Scientist: The target is UPF0235 protein MAMMFC1_03718, from Bacillota: MNIQNLNIKEFADGIAFKVKVQPRASKNCVAGIVEDSLKISLTSPPVDGEANIACIAYIAELFNVSKSQVRITTGEKSRTKIIKIETIDKNQFTAILSRYLA
The binder is an antibody Fv, heavy chain (H:) and light chain (L:), each numbered straight along its own sequence: VH: EVQLVESGGGLVQPGGSLRLSCAASGFTSIVLGEHWVRQAPGKGLEWVASIYYDGGETYYADSVKGRFTISADTSKNTAYLQMNSLRAEDTAVYYCARLSYDEETNELSMYWGQGTLVTVSS VL: DIQMTQSPSSLSASVGDRVTITCRASQSSYINVAWYQQKPGKAPKLLIYSTSNLQSGVPSRFSGSRSGTDFTLTISSLQPEDFATYYCQQKNPSSRTFGEGTKVEIK

A model of the two together, with the target as the first chain:
Amino acid sequence: MNIQNLNIKEFADGIAFKVKVQPRASKNCVAGIVEDSLKISLTSPPVDGEANIACIAYIAELFNVSKSQVRITTGEKSRTKIIKIETIDKNQFTAILSRYLA
Amino acid sequence: EVQLVESGGGLVQPGGSLRLSCAASGFTSIVLGEHWVRQAPGKGLEWVASIYYDGGETYYADSVKGRFTISADTSKNTAYLQMNSLRAEDTAVYYCARLSYDEETNELSMYWGQGTLVTVSS
Amino acid sequence: DIQMTQSPSSLSASVGDRVTITCRASQSSYINVAWYQQKPGKAPKLLIYSTSNLQSGVPSRFSGSRSGTDFTLTISSLQPEDFATYYCQQKNPSSRTFGEGTKVEIK
């Protein structure tokens, strides 16, 4: 399993990556890697601010960071989003994510 | 070459205890976690326990919760499964599995041992 | 915990046959599902991860798919080396549940 399939960008202050969101799920879950994106499901409706709030909250929970450290940089109105997490590096990102992928 | 070797299996009476070891060698990659998976004779695979090194978090299957404890000693490159209050239904081959990460290739790899047999019988 | 109900428990097929194996998840949401092959006396081998991604070194005759809560492993043209037992697994840090397995025998 090669993590390079994810579209990951490293910054001095964090990491950014692509997410595909499946709304109206029975549970919030990590569904794996789909092409270059992390696939997640959310219980929220597929529209507007509720989906974005749920996405930020779930990503913050997954990576054990505060919601203020998670932001959607692109795709606020799309199921495909670019997420930035502050204060984690690629090795921390990979260590946490691997619990769900492997 | 990379190896995982389970040991500590054997015959034990119901209510007894046993400690399994999973000794690793030849790894140069980052170790992310260890898992125990068991297989009763003629039966399917059953996940037992996991430990993740990035926070020391442990997780257990409901069937073993409260009786089994997974741990690791990174200085000895070894994971353990302490099994207490053993029952006949715990009879199985126990596999350890290690998740590793190669920073250079960005590859996540799961390595498996050959298994060690635990028999719980009177 | 998510339950994975795997069917059939066993099957027999001829070399060249198309074989399908199904796991049904107890939840209707997307979950991370993998498929493993296990040969007698050996540890499991990963075939498919994240529902449909082929693991490196696995022959392209293996494929994975999903429809709703049903996850399917397909072998498009069964080969003699495909005699094995196959397992699905859902992956979550707190619960990593396997299906019951499907034994594939070649006639």
């Amino acid at each position: 399993m090669n993590i390079q399939n994810l579209n990951i960008k490293e910054f001095a202050d964090g990491i950014a990556f692509k997410v595909k969101v499946q709304p109206r799920a029975s549970k919030n879950c990590v569904a794996g890697i789909v092409e270059d994106s992390l696939k997640i499901s959310l219980t929220s409706p597929p529209v507007d601010g509720e989906a974005n709030i749920a996405c930020i909250a779930y990503i913050a929970e997954l990576f054990n960071v505060s919601k203020s450290q998670v932001r959607i940089t692109t795709g606020e109105k799309s199921r495909t989003k670019i997420i930035k997490i502050e204060t984690i590096d690629k090795n921390q990102f990979t260590a946490i994510l691997s619990r769900y992928l492997a | 070459e990379v190896q995982l070797v389970e040991s500590g299996g054997g015959l034990v009476q119901p209510g007894g205890s046993l400690r399994l070891s999973c000794a690793a060698s030849g790894f140069t990659s980052i170790v992310l976690g260890e898992h125990w998976v068991r297989q009763a004779p003629g039966k399917g695979l059953e996940w037992v326990a996991s430990i993740y090194y990035d926070g020391g978090e442990t997780y257990y299957a409901d069937s073993v919760k409260g009786r089994f404890t997974i741990s690791a000693d990174t200085s000895k490159n070894t994971a353990y499964l302490q099994m207490n209050s053993l029952r006949a239904e715990d009879t199985a081959v126990y596999y350890c599995a290690r998740l590793s990460y190669d920073e250079e290739t960005n590859e996540l790899s799961m390595y498996w041992g050959q298994g060690t047999l635990v028999t719980v019988s009177s | 915990d998510i339950q994975m109900t795997q069917s059939p428990s066993s099957l027999s097929a001829s070399v060249g046959d198309r074989v399908t194996i199904t796991c049904r998840a107890s939840q209707s949401s997307y979950i991370n599902v993998a498929w493993y092959q296990q040969k007698p006396g050996k540890a499991p081998k990963l075939l498919i991860y994240s529902t449909s991604n082929l693991q490196s070194g696995v022959p392209s005759r293996f494929s994975g798919s999903r429809s709703g809560t049903d996850f399917t492993l397909t072998i498009s043209s069964l080969q003699p080396e495909d005699f094995a037992t196959y397992y699905c697994q859902q992956k979550n840090p707190s619960s990593r549940t396997f299906g019951e397995g499907t034994k594939v025998e070649i006639k």
Every structure and every binding outcome we discuss is computed by a predictive model, not measured in a laboratory. First substitution: H:Tyr52→Ala, in the second heavy-chain binding loop, CDR-H2. How would you characterise its impact on the bound state?

Colleague: The bound state is predicted to be strongly destabilised, so H:Tyr52 stays. In the starting design its ring packs against target Arg99. With alanine, the model no longer settles on a trustworthy pose, so there are no new contacts to compare. My inference is that alanine is too small to replace the ring's contact with the arginine.

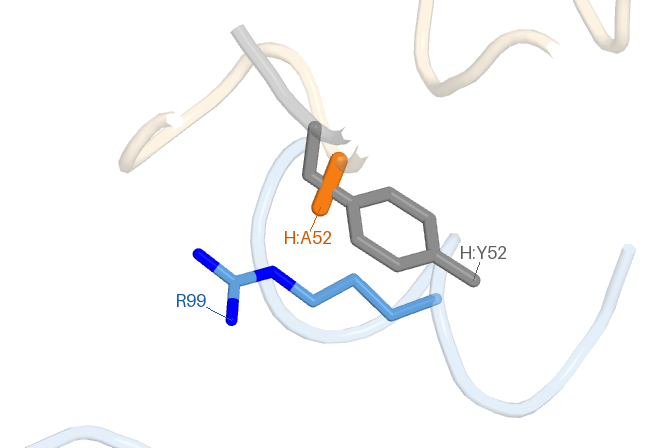
Close-up of H:Tyr52→Ala laid onto the earlier design's pose, with the old side chain in gray, the new one in orange and target Arg99 in blue. Here and below, any dashes link polar atoms that lie close in one sampled model; the text follows the consensus of the predictions, so the two can differ.

Scientist: Same position, but a long, charged side chain: H:Tyr52→Arg. Tighter or looser binding?

Colleague: Looser, and by a wide margin, according to the prediction. H:Tyr52 is kept again. The packing on target Arg99 is what is at stake, and once more the mutant has no reliable pose. Arginine has length but no aromatic ring, and it brings a positive charge towards another positive charge. That probably counts against it.

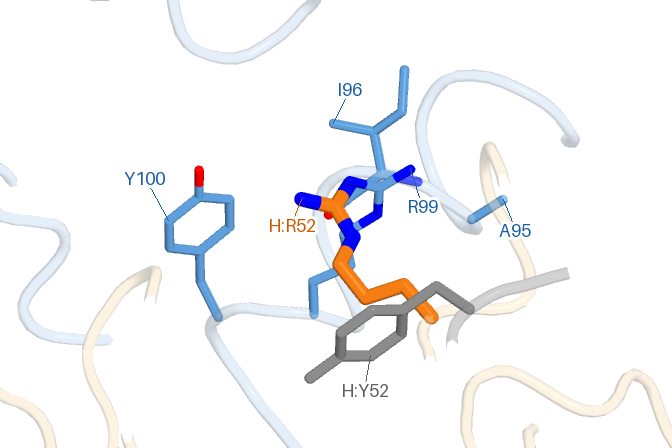
Close-up of H:Tyr52→Arg laid onto the earlier design's pose, with target Ala95, Ile96, Arg99 and Tyr100.

Scientist: Now the light chain. L:Tyr49→Leu is in the framework, just outside the loops. Is it favourable or unfavourable for binding?

Colleague: Neither; it is predicted to be neutral, and the best design so far keeps its tyrosine. L:Tyr49 packs on target Met1, whereas L:Leu49 packs on target Ala102. Elsewhere, the side chain of H:Tyr52 gains a hydrogen bond to the backbone of Ala102, while H:Glu57 swaps its salt bridge with Arg99 for simple packing. Both side chains can make nonpolar contacts, which may be why the exchange comes out even.

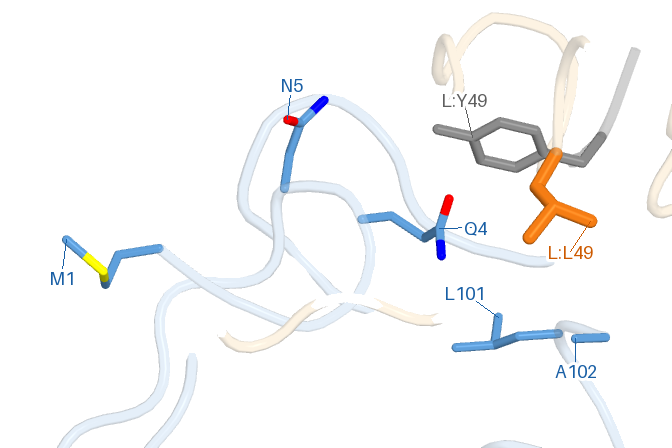
Close-up of L:Tyr49→Leu, with target Met1, Gln4, Asn5, Leu101 and Ala102.

Scientist: Next, three together in the first light-chain loop, CDR-L1: L:Ser28→Thr + L:Ser29→Asp + L:Asn32→Phe. Can you tell me whether they improve or worsen binding to the target?

Colleague: They worsen it greatly, by the prediction, and none is carried forward. Before the change, L:Ser28 only grazes target Ser26, and L:Ser29 hydrogen-bonds to that same residue. L:Asn32 packs on Ala31, and its side chain hydrogen-bonds to the backbone of Tyr100. The mutant has no dependable pose. Phenylalanine cannot make that side-chain hydrogen bond, which may contribute, but the three substitutions can't be separated.

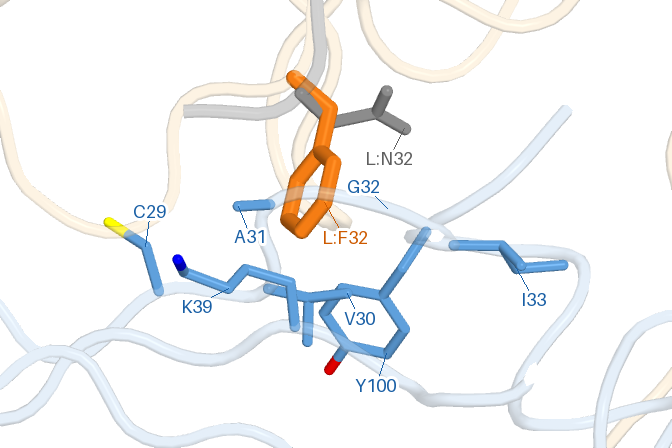
Close-up of L:Asn32→Phe laid onto the earlier design's pose, with target Cys29, Val30, Ala31, Gly32, Ile33, Lys39 and Tyr100.

Scientist: Back to CDR-H2, with one acid for another: H:Glu57→Asp. What is its impact on the bound state?

Colleague: The bound state is predicted to be stabilised, and plainly so. H:Asp57 is carried forward into the best design so far. Glutamate forms a salt bridge with target Arg99; aspartate keeps that salt bridge and also packs on the arginine. The likely reading is that the shorter acid retains the charge pairing while making fuller contact.

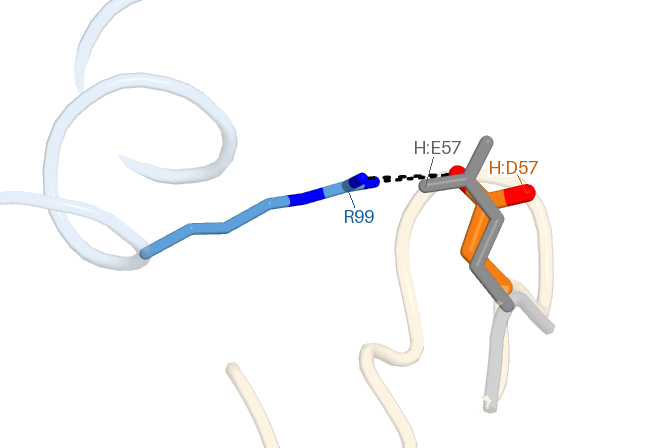
Close-up of H:Glu57→Asp, with target Arg99.

Scientist: A similar shortening in the second light-chain loop, CDR-L2: L:Gln55→Asn. Tighter or looser?

Colleague: Much looser, in the prediction, so L:Gln55 remains. Yet the side chain at this position hydrogen-bonds to the backbone of target Met1 both before and after. Elsewhere, L:Lys91 loses its hydrogen bond to the backbone of Ala102, while H:Met110 starts packing on that residue. These contacts don't account for so large a drop.

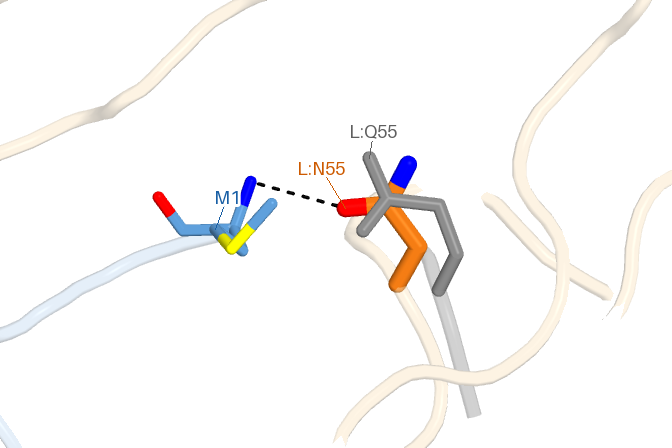
Close-up of L:Gln55→Asn, with target Met1.

Scientist: Over to the long third heavy-chain loop, CDR-H3. Is H:Glu107→Thr favourable or unfavourable?

Colleague: Unfavourable, and strongly so, as modelled. The glutamate stays. Its side chain hydrogen-bonds to target Asn2 and to the backbone of Met1, and it packs on both residues. Threonine merely brushes them. H:Tyr101 also loses its packing on Ile3. A shorter, uncharged side chain probably can't replace what glutamate does at this end of the target.

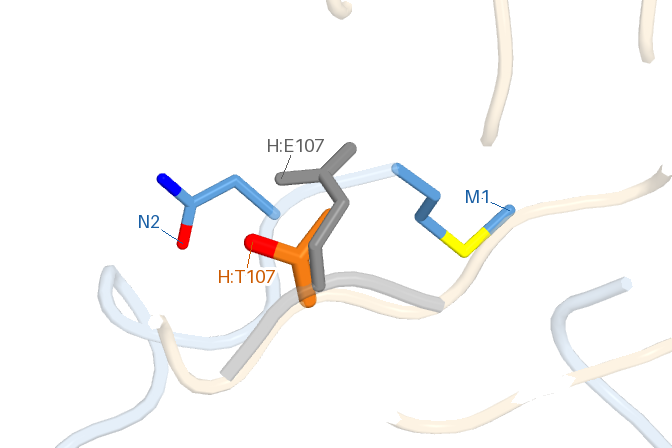
Close-up of H:Glu107→Thr, with target Met1 and Asn2.

Scientist: In the third light-chain loop, CDR-L3, a charged residue gives way to a small hydrophobic one: L:Lys91→Val. Does that improve or worsen binding?

Colleague: It improves it, by a plain margin in the prediction, and L:Val91 joins H:Asp57 in the best design so far. Lysine packs on target Ala102 and hydrogen-bonds to its backbone. Valine gives up the hydrogen bond but keeps the packing. Around it, H:Met110 now packs on Ala102, while L:Leu46 and L:Gln55 pack on Met1. A nonpolar side chain seems the better match for this alanine.

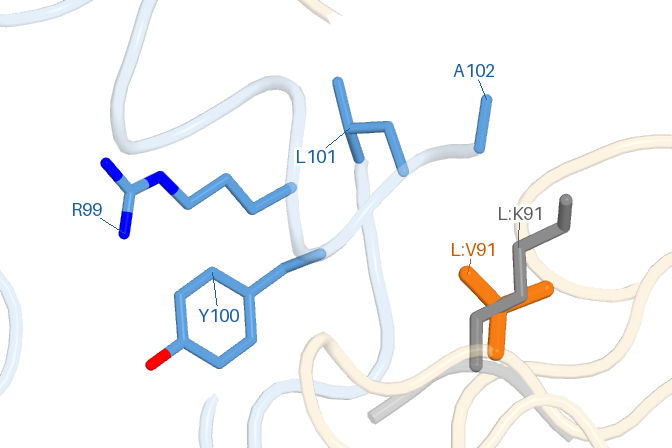
Close-up of L:Lys91→Val, with target Arg99, Tyr100, Leu101 and Ala102.

Scientist: In the same loop, L:Arg96→Leu. How does it affect the bound state?

Colleague: The bound state is predicted to be heavily destabilised, and L:Arg96 stays. The arginine side chain hydrogen-bonds to the backbone of target Arg99 and Ala102. Leucine, which has no polar group to offer, makes no lasting contact with the target. The side chains of L:Ser50 and L:Asn53 also lose their hydrogen bonds to the backbone of Ile33. Losing this polar anchoring is the probable cause.

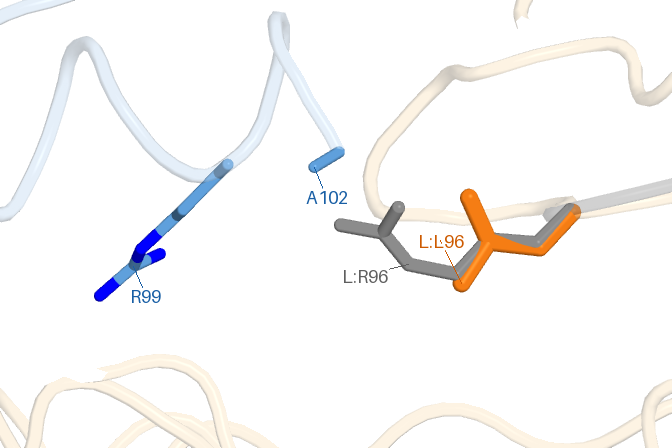
Close-up of L:Arg96→Leu, with target Arg99 and Ala102.

Scientist: CDR-L1 again, this time removing a side chain altogether: L:Tyr30→Gly. Tighter or looser?

Colleague: Looser by a large margin, on the prediction; the tyrosine is retained. It packs on target Gln22 and Ser41, and glycine leaves only faint contacts with Cys29, Val30 and Ser41. L:Ser50 also stops packing on Gly32 and Ile33. The simplest inference is that the bulk of the tyrosine is missed.

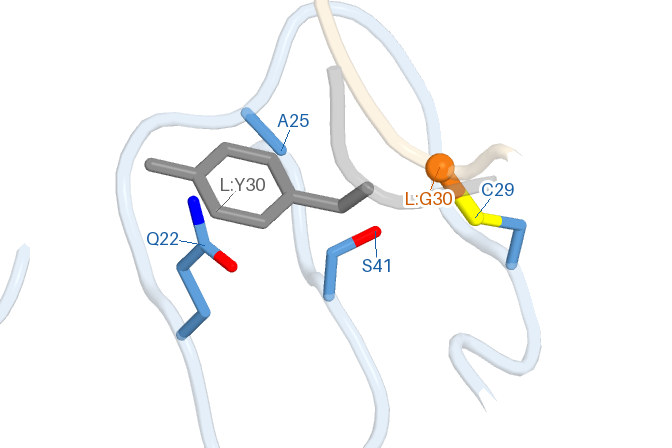
Close-up of L:Tyr30→Gly, with target Gln22, Ala25, Cys29 and Ser41.

Scientist: And its neighbour, L:Ile31→Asn: favourable or unfavourable?

Colleague: Unfavourable, with a large predicted loss, so the isoleucine stays for now. It has only light contact with target Cys29, Val30 and Ala31, and asparagine still grazes the first two. More changes next door, where L:Tyr30 loses its packing on Gln22 and Ser41. L:Ser50 loses Gly32 but gains a backbone-to-backbone hydrogen bond with Leu101. The direct contacts don't explain the size of the effect.

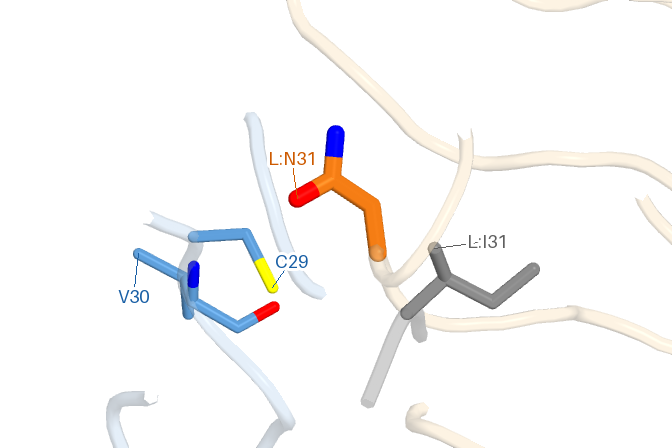
Close-up of L:Ile31→Asn, with target Cys29 and Val30.

Scientist: One residue further along, L:Asn32→Leu. Does it improve or worsen binding?

Colleague: It worsens it, by a plain predicted margin, and L:Asn32 is kept. Leucine packs more widely, on target Val30, Ala31, Gly32 and Tyr100, but the side-chain hydrogen bond to the backbone of Tyr100 is gone. H:Asn106 also loses its backbone-to-backbone hydrogen bond with Ile3. Extra nonpolar contact apparently doesn't repay the lost polar one.

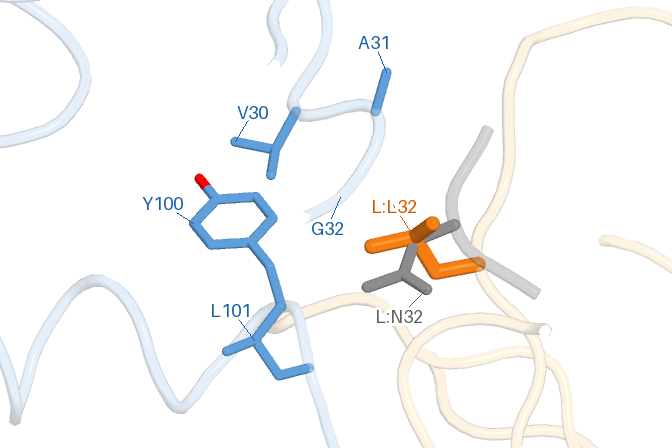
Close-up of L:Asn32→Leu, with target Val30, Ala31, Gly32, Tyr100 and Leu101.

Scientist: Return to position 30 with an acid: L:Tyr30→Asp. What happens to the bound state?

Colleague: It is predicted to be destabilised, plainly, though the drop is not described as large, as it was for glycine. Tyrosine remains. Aspartate still packs on target Ser41 but loses Gln22, and L:Ser50 loses both its packing on Ile33 and its hydrogen bond to that residue's backbone. As with glycine, the missing aromatic bulk is a reasonable explanation.

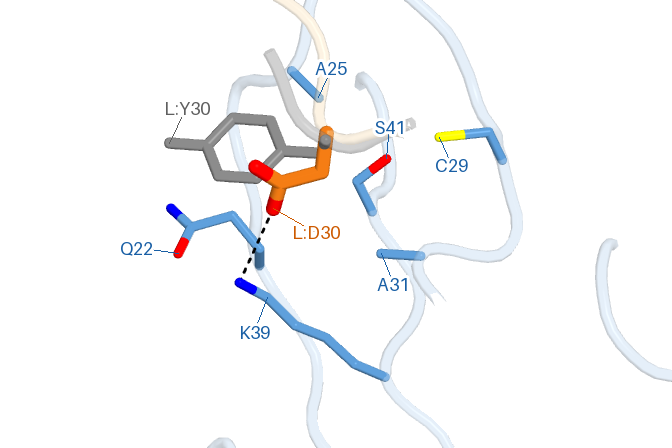
Close-up of L:Tyr30→Asp, with target Gln22, Ala25, Cys29, Ala31, Lys39 and Ser41.

Scientist: Now a combination of substitutions seen before: H:Glu107→Thr + L:Ile31→Asn + L:Gln55→Asn. Tighter or looser than the best design so far?

Colleague: Looser, by a plain predicted margin, and none of the three is adopted. In the current best design, H:Glu107 has only slight contact with target Met1 and Asn2, and threonine has much the same. L:Asn55 keeps the side-chain hydrogen bond to the backbone of Met1 but drops the glutamine's packing there. L:Tyr49 gains Leu101, while H:Tyr101 loses Ile3. The contacts don't single out a culprit.

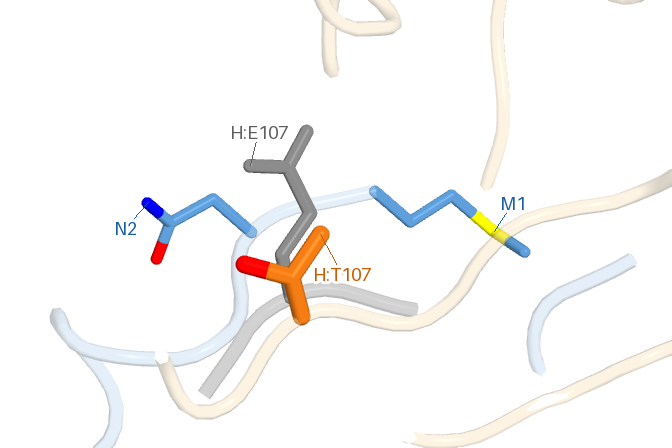
Close-up of H:Glu107→Thr, with target Met1 and Asn2.

Scientist: Keep the same two light-chain substitutions but change the heavy-chain partner: H:Glu104→Ser + L:Ile31→Asn + L:Gln55→Asn. Favourable or unfavourable?

Colleague: Favourable, by a plain predicted margin, and all three are carried forward. Position H:104 in CDR-H3 has no lasting contact with the target before or after. L:Asn31 still only grazes Cys29 and Val30, and L:Asn55 keeps its hydrogen bond to the backbone of Met1. Among the gains, L:Ser28 hydrogen-bonds to Ser26, L:Leu46 packs on Ala102 and L:Tyr49 packs on Leu101. There are losses too, including the packing of H:Tyr101 and H:Leu108 on Ile3. The benefit belongs to the set; no single member can claim it.

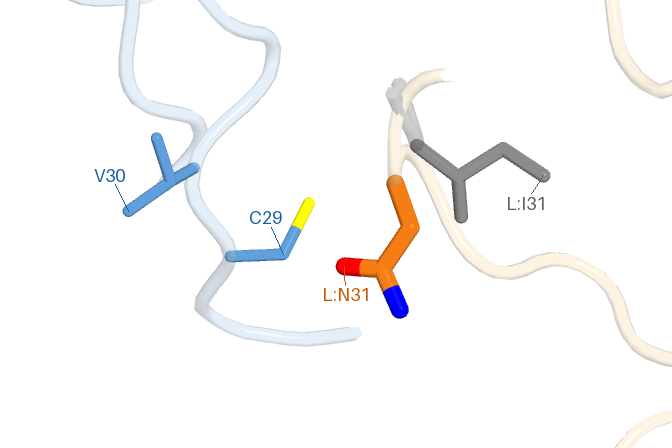
Close-up of L:Ile31→Asn, with target Cys29 and Val30.

Scientist: Three more, spread over both chains: H:Asp57→Phe + L:Ser29→Arg + L:Arg96→Lys. Improved or worsened binding?

Colleague: Worsened, by a plain predicted margin, so all three are dropped. H:Phe57 packs on target Arg99 but cannot form aspartate's salt bridge. L:Lys96 only skims Arg99 and Ala102, where arginine hydrogen-bonds to the backbone of both. L:Arg29 loses even the serine's slight contact with Ser26. Lost polar and charged contacts are a plausible reason, though the shares can't be divided.

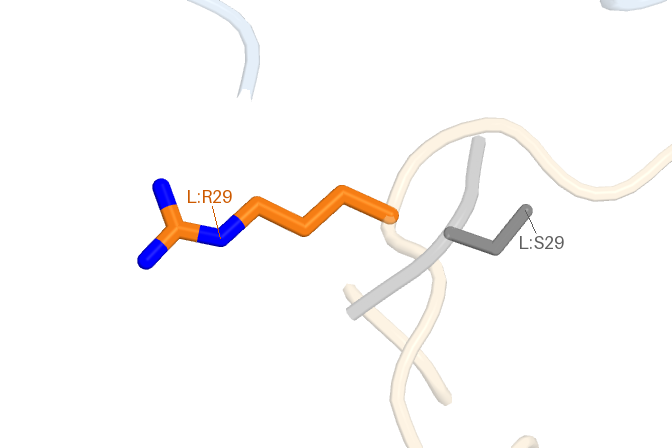
Close-up of L:Ser29→Arg with the old binder laid onto the new pose; no target residue is close enough to be drawn.

Scientist: In CDR-L2, L:Ser50→Ile. How does the bound state respond?

Colleague: It is predicted to be destabilised, plainly, and the serine stays. The serine side chain hydrogen-bonds to the backbone of target Ile33, its own backbone pairs with that of Leu101, and it packs on Gly32. Isoleucine packs on Gly32 and Leu101, but both hydrogen bonds disappear. A purely nonpolar side chain can't supply the one to Ile33, which probably matters here.

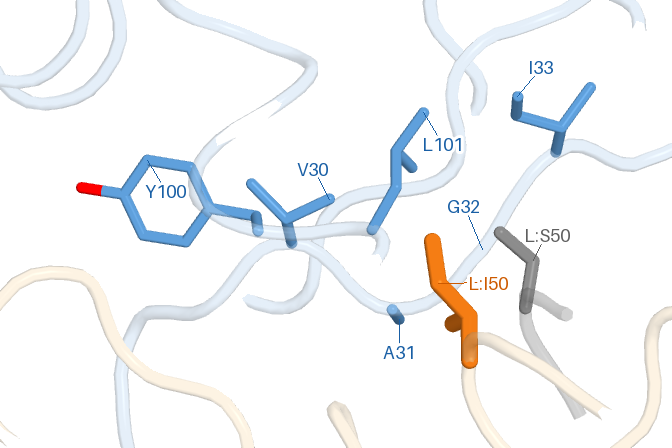
Close-up of L:Ser50→Ile, with target Val30, Ala31, Gly32, Ile33, Tyr100 and Leu101.

Scientist: And two bulky aromatics with a lysine: H:Gly55→Phe + H:Leu108→Phe + L:Asn32→Lys. Tighter or looser?

Colleague: Far looser, on the prediction, and none is kept. H:Phe55 gains packing on target Phe63, Asn64 and Ile96, where glycine has no steady contact. H:Phe108 keeps its backbone pairing with Met1 and adds packing on Asn2 and Thr94. But L:Lys32 loses asparagine's hydrogen bond to the backbone of Tyr100, and H:Asn106 loses its backbone pairing with Ile3. The added bulk may disturb contacts nearby, but the three can't be told apart.

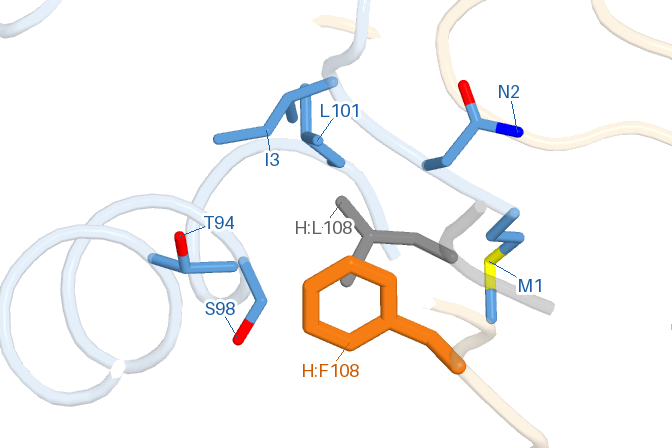
Close-up of H:Leu108→Phe, with target Met1, Asn2, Ile3, Thr94, Ser98 and Leu101.

Scientist: So which design ends up best overall?

Colleague: The one carrying H:Glu57→Asp, H:Glu104→Ser, L:Ile31→Asn, L:Gln55→Asn and L:Lys91→Val. It is predicted to bind far better than the starting design, and its modelled interface is a confident one: VH: EVQLVESGGGLVQPGGSLRLSCAASGFTSIVLGEHWVRQAPGKGLEWVASIYYDGGDTYYADSVKGRFTISADTSKNTAYLQMNSLRAEDTAVYYCARLSYDESTNELSMYWGQGTLVTVSS VL: DIQMTQSPSSLSASVGDRVTITCRASQSSYNNVAWYQQKPGKAPKLLIYSTSNLNSGVPSRFSGSRSGTDFTLTISSLQPEDFATYYCQQVNPSSRTFGEGTKVEIK

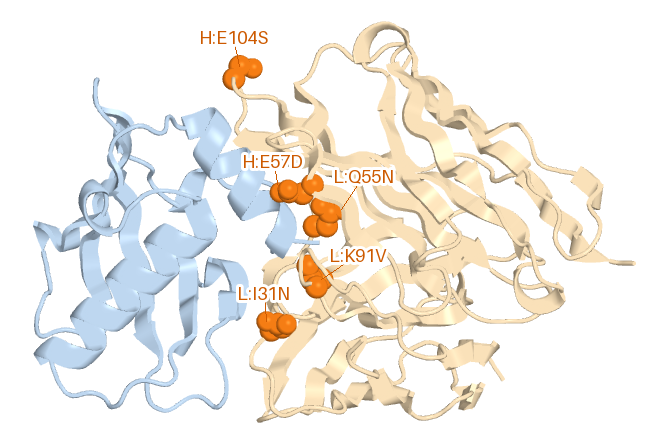
The whole final complex, with the target in pale blue, the binder in pale orange and the side chains that differ from the start as orange spheres.

Scientist: What does this target want from a binder, then?

Colleague: The predictions favor polar side chains that reach the target's backbone, with well-matched packing around them. On the light chain, position 96 wants arginine for the backbone of target Arg99 and Ala102; leucine fails badly, and lysine appears only in a losing combination. Position 32 wants asparagine for the backbone of Tyr100, and position 50 wants a small polar serine for that of Ile33. Greasy replacements at either do worse, even when they pack more widely.

Target Arg99 favors an aromatic ring at H:52 and a short acid at H:57. Avoid alanine or arginine at the first; at the second, phenylalanine has been tried only in a losing mixture. Position L:30 wants tyrosine's bulk, and L:91 prefers a small hydrophobic residue against Ala102. H:107 favors glutamate near Met1 and Asn2, since threonine loses alone and in company. L:49 tolerates either tyrosine or leucine.

Keep some doubt about L:31 and L:55. Asparagine at each loses heavily alone, yet both belong to a winning set with H:Ser104. The glutamine substitution was also tested alone before L:Val91 was in place, so its setting differed. The safest lesson is to avoid trading a backbone-reaching hydrogen bond for sheer bulk, and to retest substitutions when their surroundings change.